User: The target is a histidine kinase from an unclassified Pseudoalteromonas, possibly just one domain of it.

Target sequence: MKKIIFYSTFLGSCLNTVNATDLSTPEHLVTTNVGITSNYLWRGITQTDKKLGVSAGADYNHQSGFYAGTWLSNVDFNDDTDLELDMYSGYSTQIKGADVDFGYIYYGYQGGKDNHFSEAYIKVSFDGLNLGISTLVDSQWEDNFSELTYFEGNYTFELPKNLSFGLHAGFYDLNDARNYRDFGIALSHISGLSLMVTTLDGNQALEDELISISYNRSFDL

Starting nanobody, numbered sequentially: QVQLVESGGGLVQPGGSLRLSCAASRSGPFILEDGWYRQAPGKERESVASHTISGRTNYADSVKGRFTISRDNAKNTVYLQMNSLKPEDTAVYYCTTYDLLSSEESWGQGTQVTVSS

Structure prediction before any mutation:
């Protein structure tokens, strides 16, 4: 039995992992994905100024639990930045019925700024619950020295007719008045169609209520 | 480190107009808010106009309806269009920017606006 964990509903990047305990899992698995969204949301913040986003990615999963991947999307940060390219790698394993994933992600940007940054993360999944911690470990800007940490919890209910319902809560610890919380709900279908509604609180410049309609497909190679 | 360069100040008669520009050469990955402050001689700095990443604009009561903040994303430049200028608008005008992942506000050197008959 093959199991792939999707993070697409509340994550900016699609991270697919293969459970190492699935005996039918091939030693090497390469998957690709494409997506279109009305609004690319990352930690409760629009990455496309509430406009269309188009994405593509590729993931390698080794039977041992090692994975590496890349993902790209257009972005609009109200400046001349127009493309995000992510590169990530990590390890996924199972401990007492919980899936544990730890890794490293590099966020790259193109368009006129040198604003690359990287995070280290740990994510734990258990019976529809997904918890995560992501912390800044490298950046391109000199005056940002602090370890900035995002905490999140997601819960997914299975529903009839190949639907699922998701809940999201996040807290971004930015070490000062920039701190914020984001919350969301999502309805998803096995076809790849999803609807998400979010709200953000605690930072007046960011406070907004957002909606996103998305369609994502994955393909085994 | 962000570098902000203001321009467009000068001497103008009451009722006149000026357009201030602020060009940034560096910033963090996500501009959270940018805007304009001013400081008249012997007074504290005050916020004049701001624009947030979520699309909100804020204006000081004293300039509402006369000043307009706008942005040219391709040039990474923020503008302040100042119409119907009054002598009390005389001040040094400063551009600011504030980034989500950077802990410090950045300020320019300022540009002088003088409204005098």
């Amino acid at each position: 039995m093959k199991k792939i964990i999707f993070y697409s509903t509340f994550l900016g990047s699609c991270l697919n992992t293969v459970n190492a305990t699935d005996l039918s899992t091939p030693e090497h698995l390469v998957t690709t994905n494409v997506g279109i969204t009305s609004n690319y949301l990352w930690r409760g913040i629009t990455q496309t100024d509430k406009k269309l986003g188009v994405s593509a990615g590729a993931d390698y999963n080794h039977q041992s639990g090692f994975y590496a991947g890349t993902w790209l999307s257009n972005v609009d940060f109200n400046d001349d930045t127009d493309l995000e390219l992510d590169m990530y790698s990590g390890y996924s394993t199972q401990i007492k019925g919980a899936d544990v994933d730890f890794g490293y992600i590099y966020y790259g940007y193109q368009g006129g700024k040198d604003n690359h940054f990287s995070e280290a993360y740990i994510k734990v999944s258990f019976d529809g619950l997904n918890l995560g911690i992501s912390t800044l470990v490298d950046s391109q800007w000199e005056d940002n020295f602090s370890e900035l940490t995002y905490f999140e919890g997601n819960y997914t209910f299975e529903l009839p007719k190949n639907l699922s319902f998701g809940l999201h809560a996040g807290f971004y610890d930015l070490n000062d008045a920039r701190n914020y919380r984001d919350f969301g709900i999502a309805l998803s279908h096995i076809s790849g169609l999803s609807l998400m509604v979010t709200t953000l609180d605690g930072n007046q410049a960011l406070e907004d209520e957002l909606i996103s309609i998305s369609y994502n497909r994955s393909f085994d190679l | 480190q962000v570098q902000l360069v203001e321009s467009g100040g000068g001497l103008v008669q009451p009722g006149g107009s000026l357009r201030l520009s602020c060009a940034a050469s560096r910033s963090g990955p996500f501009i959270l808010e940018d805007g304009w402050y001013r400081q008249a001689p012997g007074k504290e700095r005050e916020s004049v106009a701001s624009h947030t990443i979520s699309g909100r604009t804020n204006y000081a009561d004293s300039v509402k309806g006369r000043f307009t903040i706008s942005r040219d994303n391709a040039k990474n430049t923020v503008y302040l269009q100042m119409n119907s200028l009054k002598p009390e608008d005389t001040a040094v005008y400063y551009c600011t920017t504030y980034d989500l992942l950077s802990s410090e506000e950045s300020w320019g050197q300022g540009t002088q606006v003088t409204v005098s008959s």

All structures here, and all judgements of whether a change helps or harms binding, are computed rather than measured.

What does L100→V do in the binder's CDR3?

Advisor: L100 lies against the target's L174 and Y180, and its backbone hydrogen-bonds to R178. The change is predicted to be severely damaging. No reliable pose emerges; the shorter, β-branched valine may fit this spot poorly.

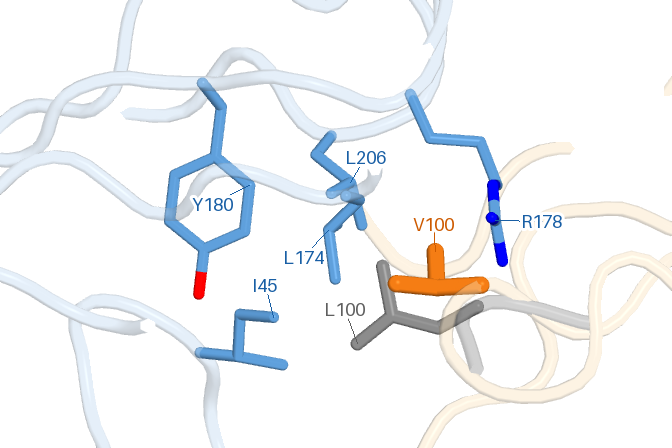
L100→V near target L174, R178 and Y180, with the old side chain gray, the new one orange and target residues blue. Here and below, any dashes link polar atoms that lie close in one sampled model; the text follows the consensus of the predictions, so the two can differ.

User: And Y98→R in the same loop?

Advisor: Y98 rests on the target's R178. Predicted binding is essentially unchanged. Arginine makes the same contact, so the ring seems dispensable.

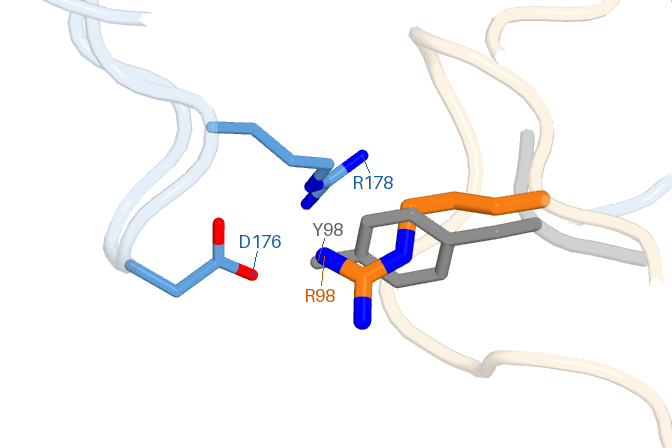
Y98→R beside target D176 and R178.

User: What about S54→A in CDR2?

Advisor: S54 hydrogen-bonds to the backbone of target A205 and touches L206. This mutant outperforms in silico and becomes the working design. Alanine bonds to A205 through its own backbone and adds contact with E207, suggesting that this target loop needs no hydroxyl here.

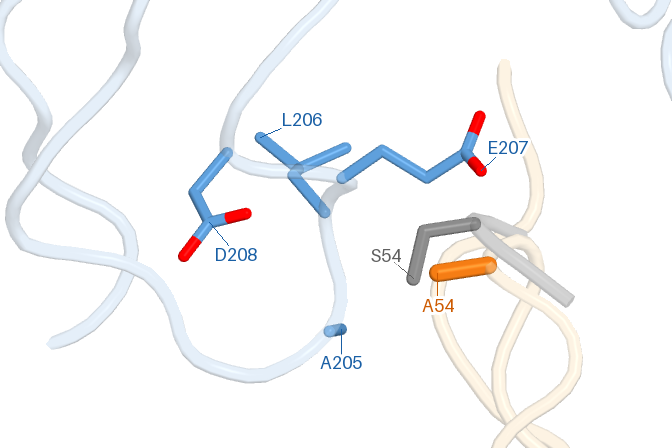
S54→A against target A205, L206 and E207.

User: How does L100→F fare?

Advisor: The leucine sits by target L174 and Y180. The modelled interaction gets much weaker. No dependable pose remains, so it is unclear why the ring fails in this setting.

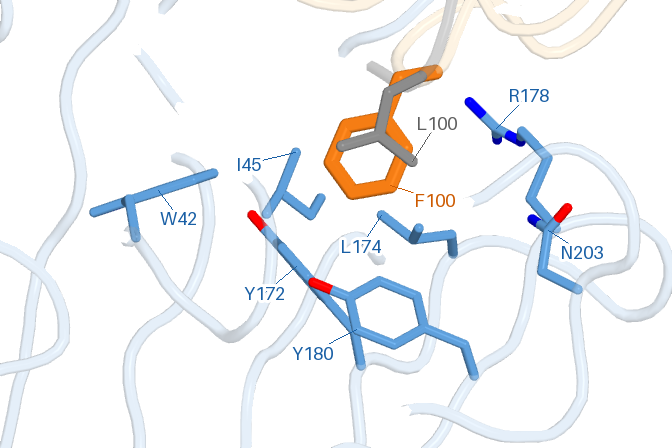
L100→F among target Y172, L174, R178 and Y180.

User: What happens with I53→Y in CDR2?

Advisor: I53 only grazes the target's N78, A205 and L206. The change is predicted to be beneficial and is carried forward. Tyrosine packs against target I45, F77 and L206 and hydrogen-bonds to the T46 backbone, probably filling hydrophobic space that isoleucine leaves open.

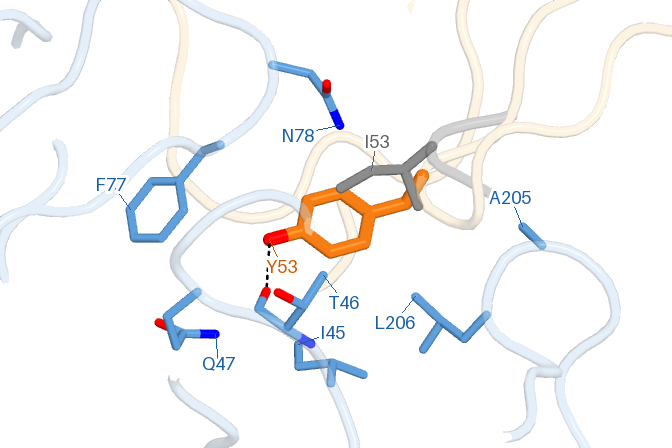
I53→Y near target I45, T46, F77 and L206.

User: And A54→K next door?

Advisor: A54 bonds to the backbone of target A205 and contacts L206. Predicted binding is sharply reduced, with no credible pose. Since serine and alanine both fit, lysine may be too long for so close an approach.

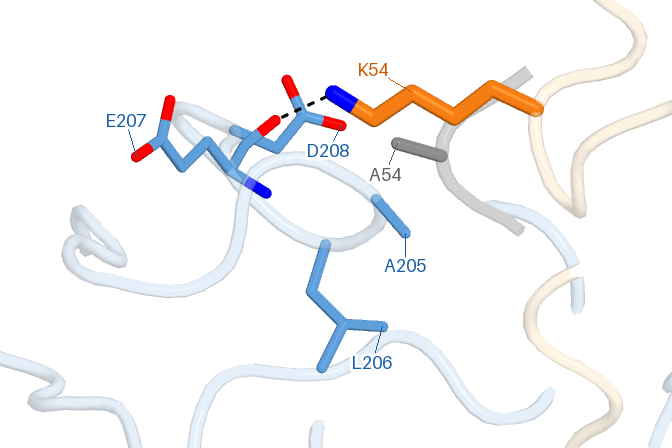
A54→K beside target A205, L206, E207 and D208.

User: What about G28→V, P29→F and F30→I together in CDR1?

Advisor: On the target, G28 brushes D79 and N115, P29 contacts F77, Y109 and N115, and F30 contacts W42, I45, Q47 and F77. The combination is predicted to be advantageous, and all three join the working design. F29 nestles among the target's W42, F77, Y109, F117 and W141, I30 keeps I45 and F77, and V28 stays marginal. A ring in that aromatic cluster plausibly helps, but no change can be credited alone.

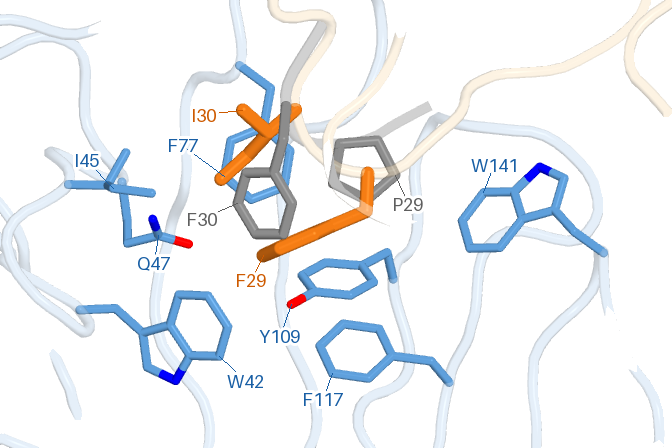
P29→F and F30→I among target W42, I45, F77, Y109, F117 and W141.

User: And S27→F, F29→I and L101→F?

Advisor: S27 hydrogen-bonds to target D80 and touches G112 and N115, F29 occupies the aromatic cluster, and CDR3's L101 meets target F117, W141 and L148. This mutant underperforms badly in silico and yields no trustworthy pose. Losing the ring at 29 or crowding either other site could be responsible.

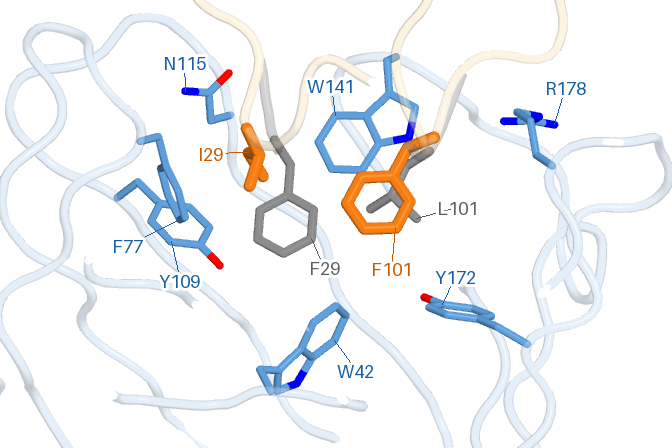
F29→I and L101→F near target W42, F77, Y109 and W141.

User: What do D99→L, L100→F and S102→D do in CDR3?

Advisor: D99 hardly reaches the target, L100 touches its L174, and the backbones of L100 and S102 bond to its R178. The set is predicted to be neutral and is not kept. L99 stays peripheral, while F100 now contacts target W42, I45, Y172, L174, Y180 and L206. Repulsion between D102 and target E142 may offset that packing. Phenylalanine evidently can fit at 100, perhaps owing to the accompanying or previously adopted changes.

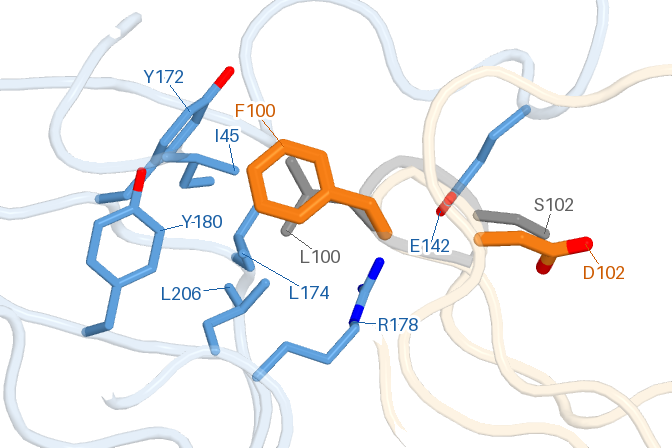
L100→F and S102→D near target E142, Y172, L174, R178 and Y180.

User: How about R26→V, S27→Y and L101→R?

Advisor: R26 leans on target K113 and W141, S27 bonds to D80, and L101 contacts F117, W141 and L148. Together the changes are predicted to be strongly deleterious. V26 and Y27 only skim the target, and R101 puts a charge among leucine's hydrophobic partners. That charge and the lost D80 bond are both plausible causes.

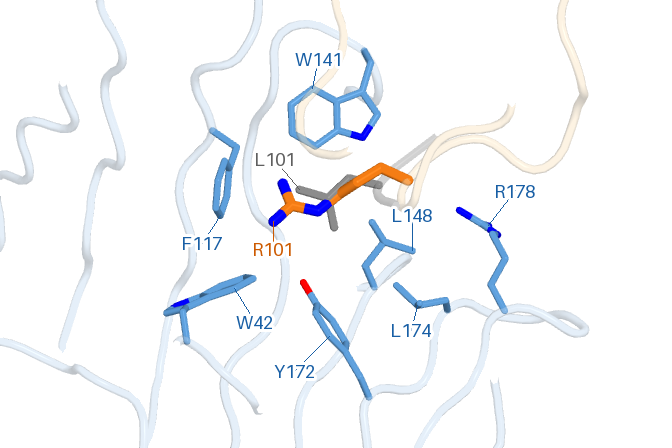
L101→R among target F117, W141, L148 and R178.

User: And S102→A alone?

Advisor: S102 bonds to target R178 through its backbone. The change is predicted to be tolerated, without a clear gain. Alanine keeps the bond, which needs no particular side chain.

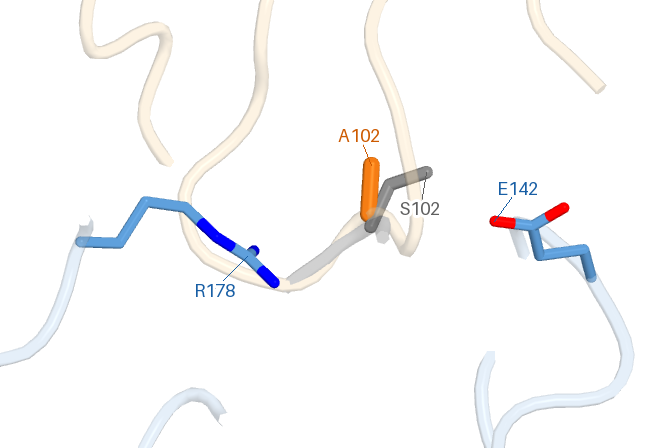
S102→A near target E142 and R178.

User: What does S27→N do?

Advisor: The serine bonds to target D80 and lies against G112 and N115. The modelled interaction gets weaker. Asparagine keeps a D80 bond but trades the other contacts for G111, while the binder's Y53 loses its backbone bond to target A205. The larger residue may nudge the binder out of position.

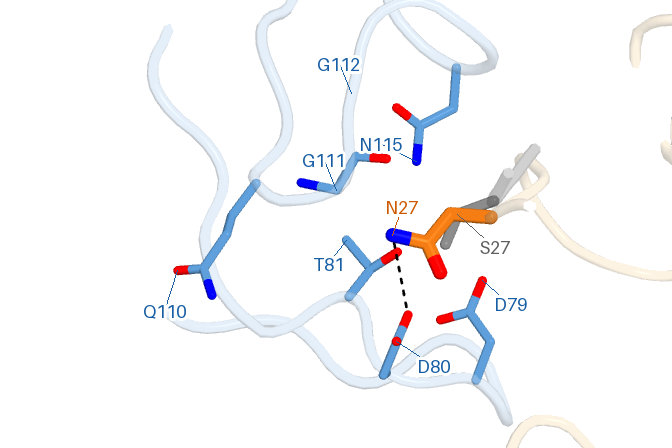
S27→N near target D80, G111, G112 and N115.

User: And V28→Y?

Advisor: V28 lightly touches target D79, N115 and W141. Predicted binding is reduced. Position 28 gains backbone bonds to D79 and N115, but the ring finds no packing partner and the binder's I30 loses target F77, so the bulk may displace CDR1.

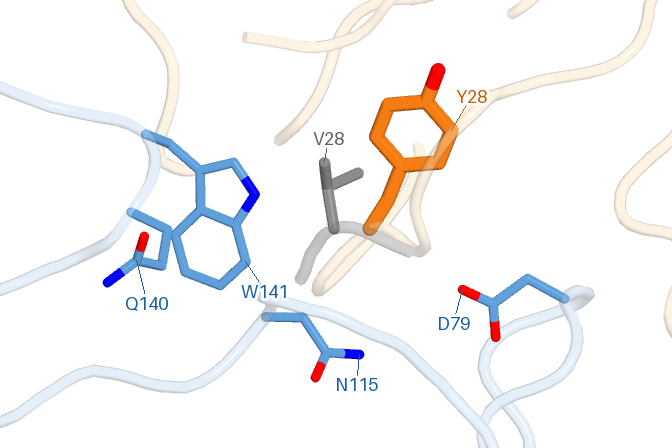
V28→Y near target D79, N115 and W141.

User: What about T52→G in CDR2?

Advisor: T52 rests against target A205. The mutant falls far below the working design in silico. Glycine makes no stable contact, the binder's L32 and Y53 lose their hold on A205, and Y53 leaves target F77. Threonine probably braces this region.

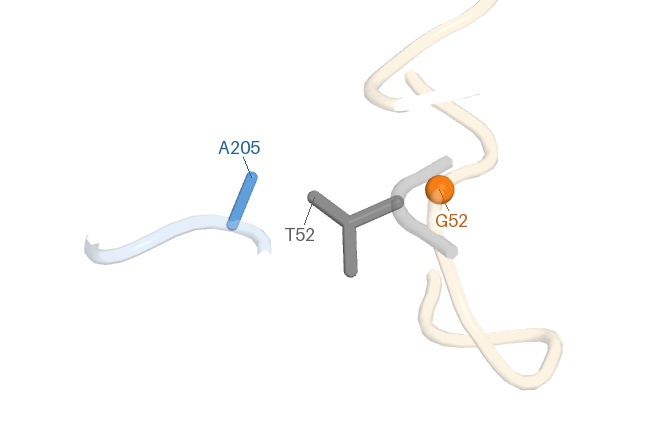
T52→G beside target A205.

User: How does S27→K fare?

Advisor: S27 contacts target D80, G112 and N115. The change is predicted to be deleterious. Lysine forms a salt bridge with D80 and a hydrogen bond to T81, though it loses N115. These contacts do not readily explain the decline.

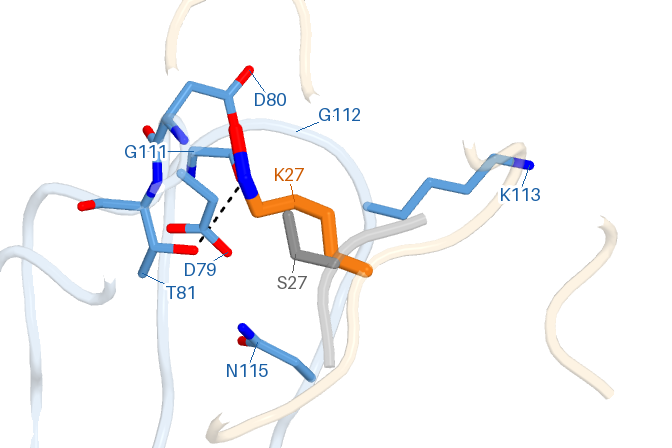
S27→K near target D80, T81, G112 and K113.

User: And Y98→Q with L100→F and S102→D?

Advisor: All three original residues contact target R178, and L100 also touches L174. Predicted binding stays about level, so the working design stands. Q98 largely releases R178, D102 keeps its backbone bond, and F100 again packs broadly. Those extra contacts bring no net benefit in either combination.

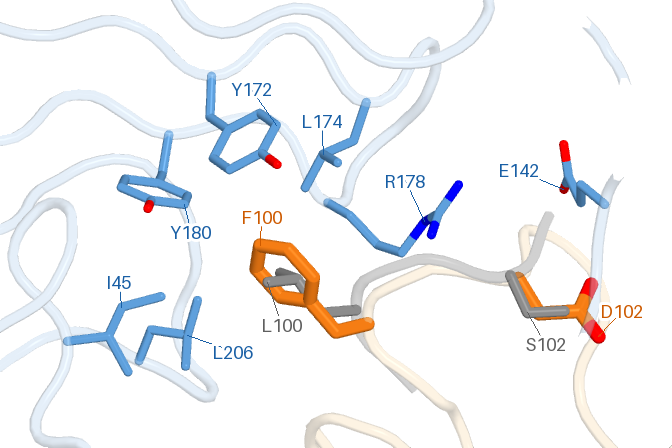
L100→F and S102→D among target E142, Y172, L174, R178 and Y180.

User: What about R26→Q?

Advisor: R26 touches target K113 and W141. The change is predicted to be neutral. Glutamine keeps only K113, suggesting that neither the charge nor the W141 contact matters much.

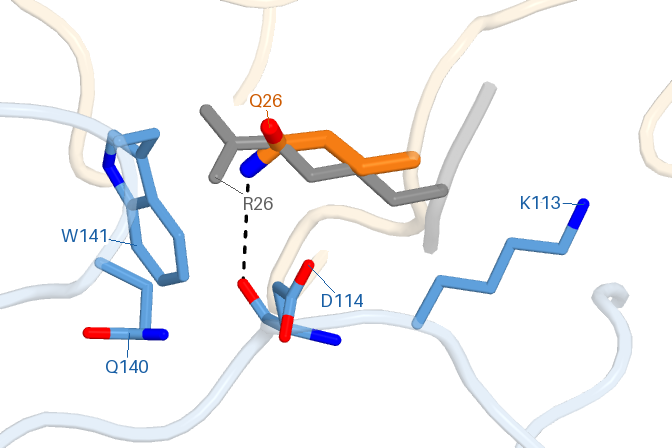
R26→Q near target K113 and W141.

User: And T52→W?

Advisor: The threonine sits against target A205. The modelled interaction gets far weaker, and no convincing pose is found. Tryptophan is probably too large for a site where glycine seems too small.

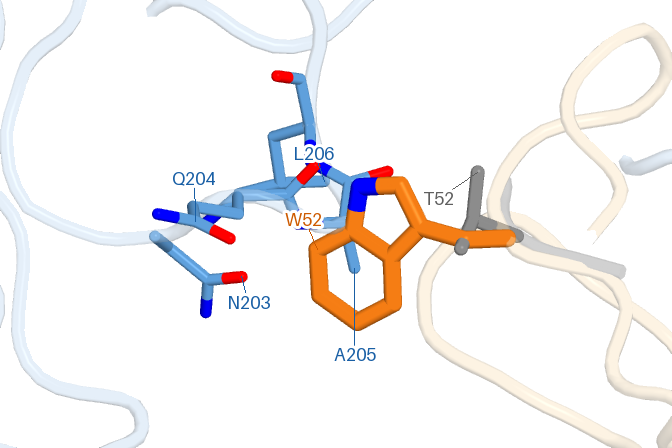
T52→W laid onto the earlier design's pose, beside target N203, Q204, A205 and L206.

User: Which design is best overall, and what does this target want?

Advisor: The best carries G28→V, P29→F, F30→I, I53→Y and S54→A. It far outperforms the start in silico, with a moderately confident predicted interface.

Final sequence: QVQLVESGGGLVQPGGSLRLSCAASRSVFIILEDGWYRQAPGKERESVASHTYAGRTNYADSVKGRFTISRDNAKNTVYLQMNSLKPEDTAVYYCTTYDLLSSEESWGQGTQVTVSS

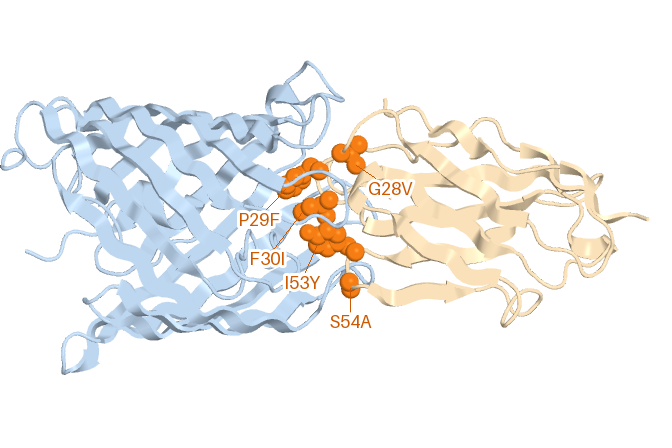
The final complex, with the target pale blue, the binder pale orange and the side chains that differ from the start as orange spheres.

The predictions favor hydrophobic packing on the target's aromatic-rich surface. Binder Y53 covers target I45, F77 and L206, while F29, with I30 beside it, enters the cluster around W42 and F117, though those two are adopted only as part of a set. Binder L101 suits target F117, W141 and L148, and leucine is the safest choice at 100, where phenylalanine is tolerated only in some settings.

Against the target's loops, they favor compact binder residues: threonine at 52 and alanine at 54 by A205, serine at 27 by D80, and valine over tyrosine at 28. Positions 26, 98 and 102 are more forgiving. They disfavor large side chains at 27, 28, 52 and 54, glycine at 52, valine at 100 and possibly a charge at 101.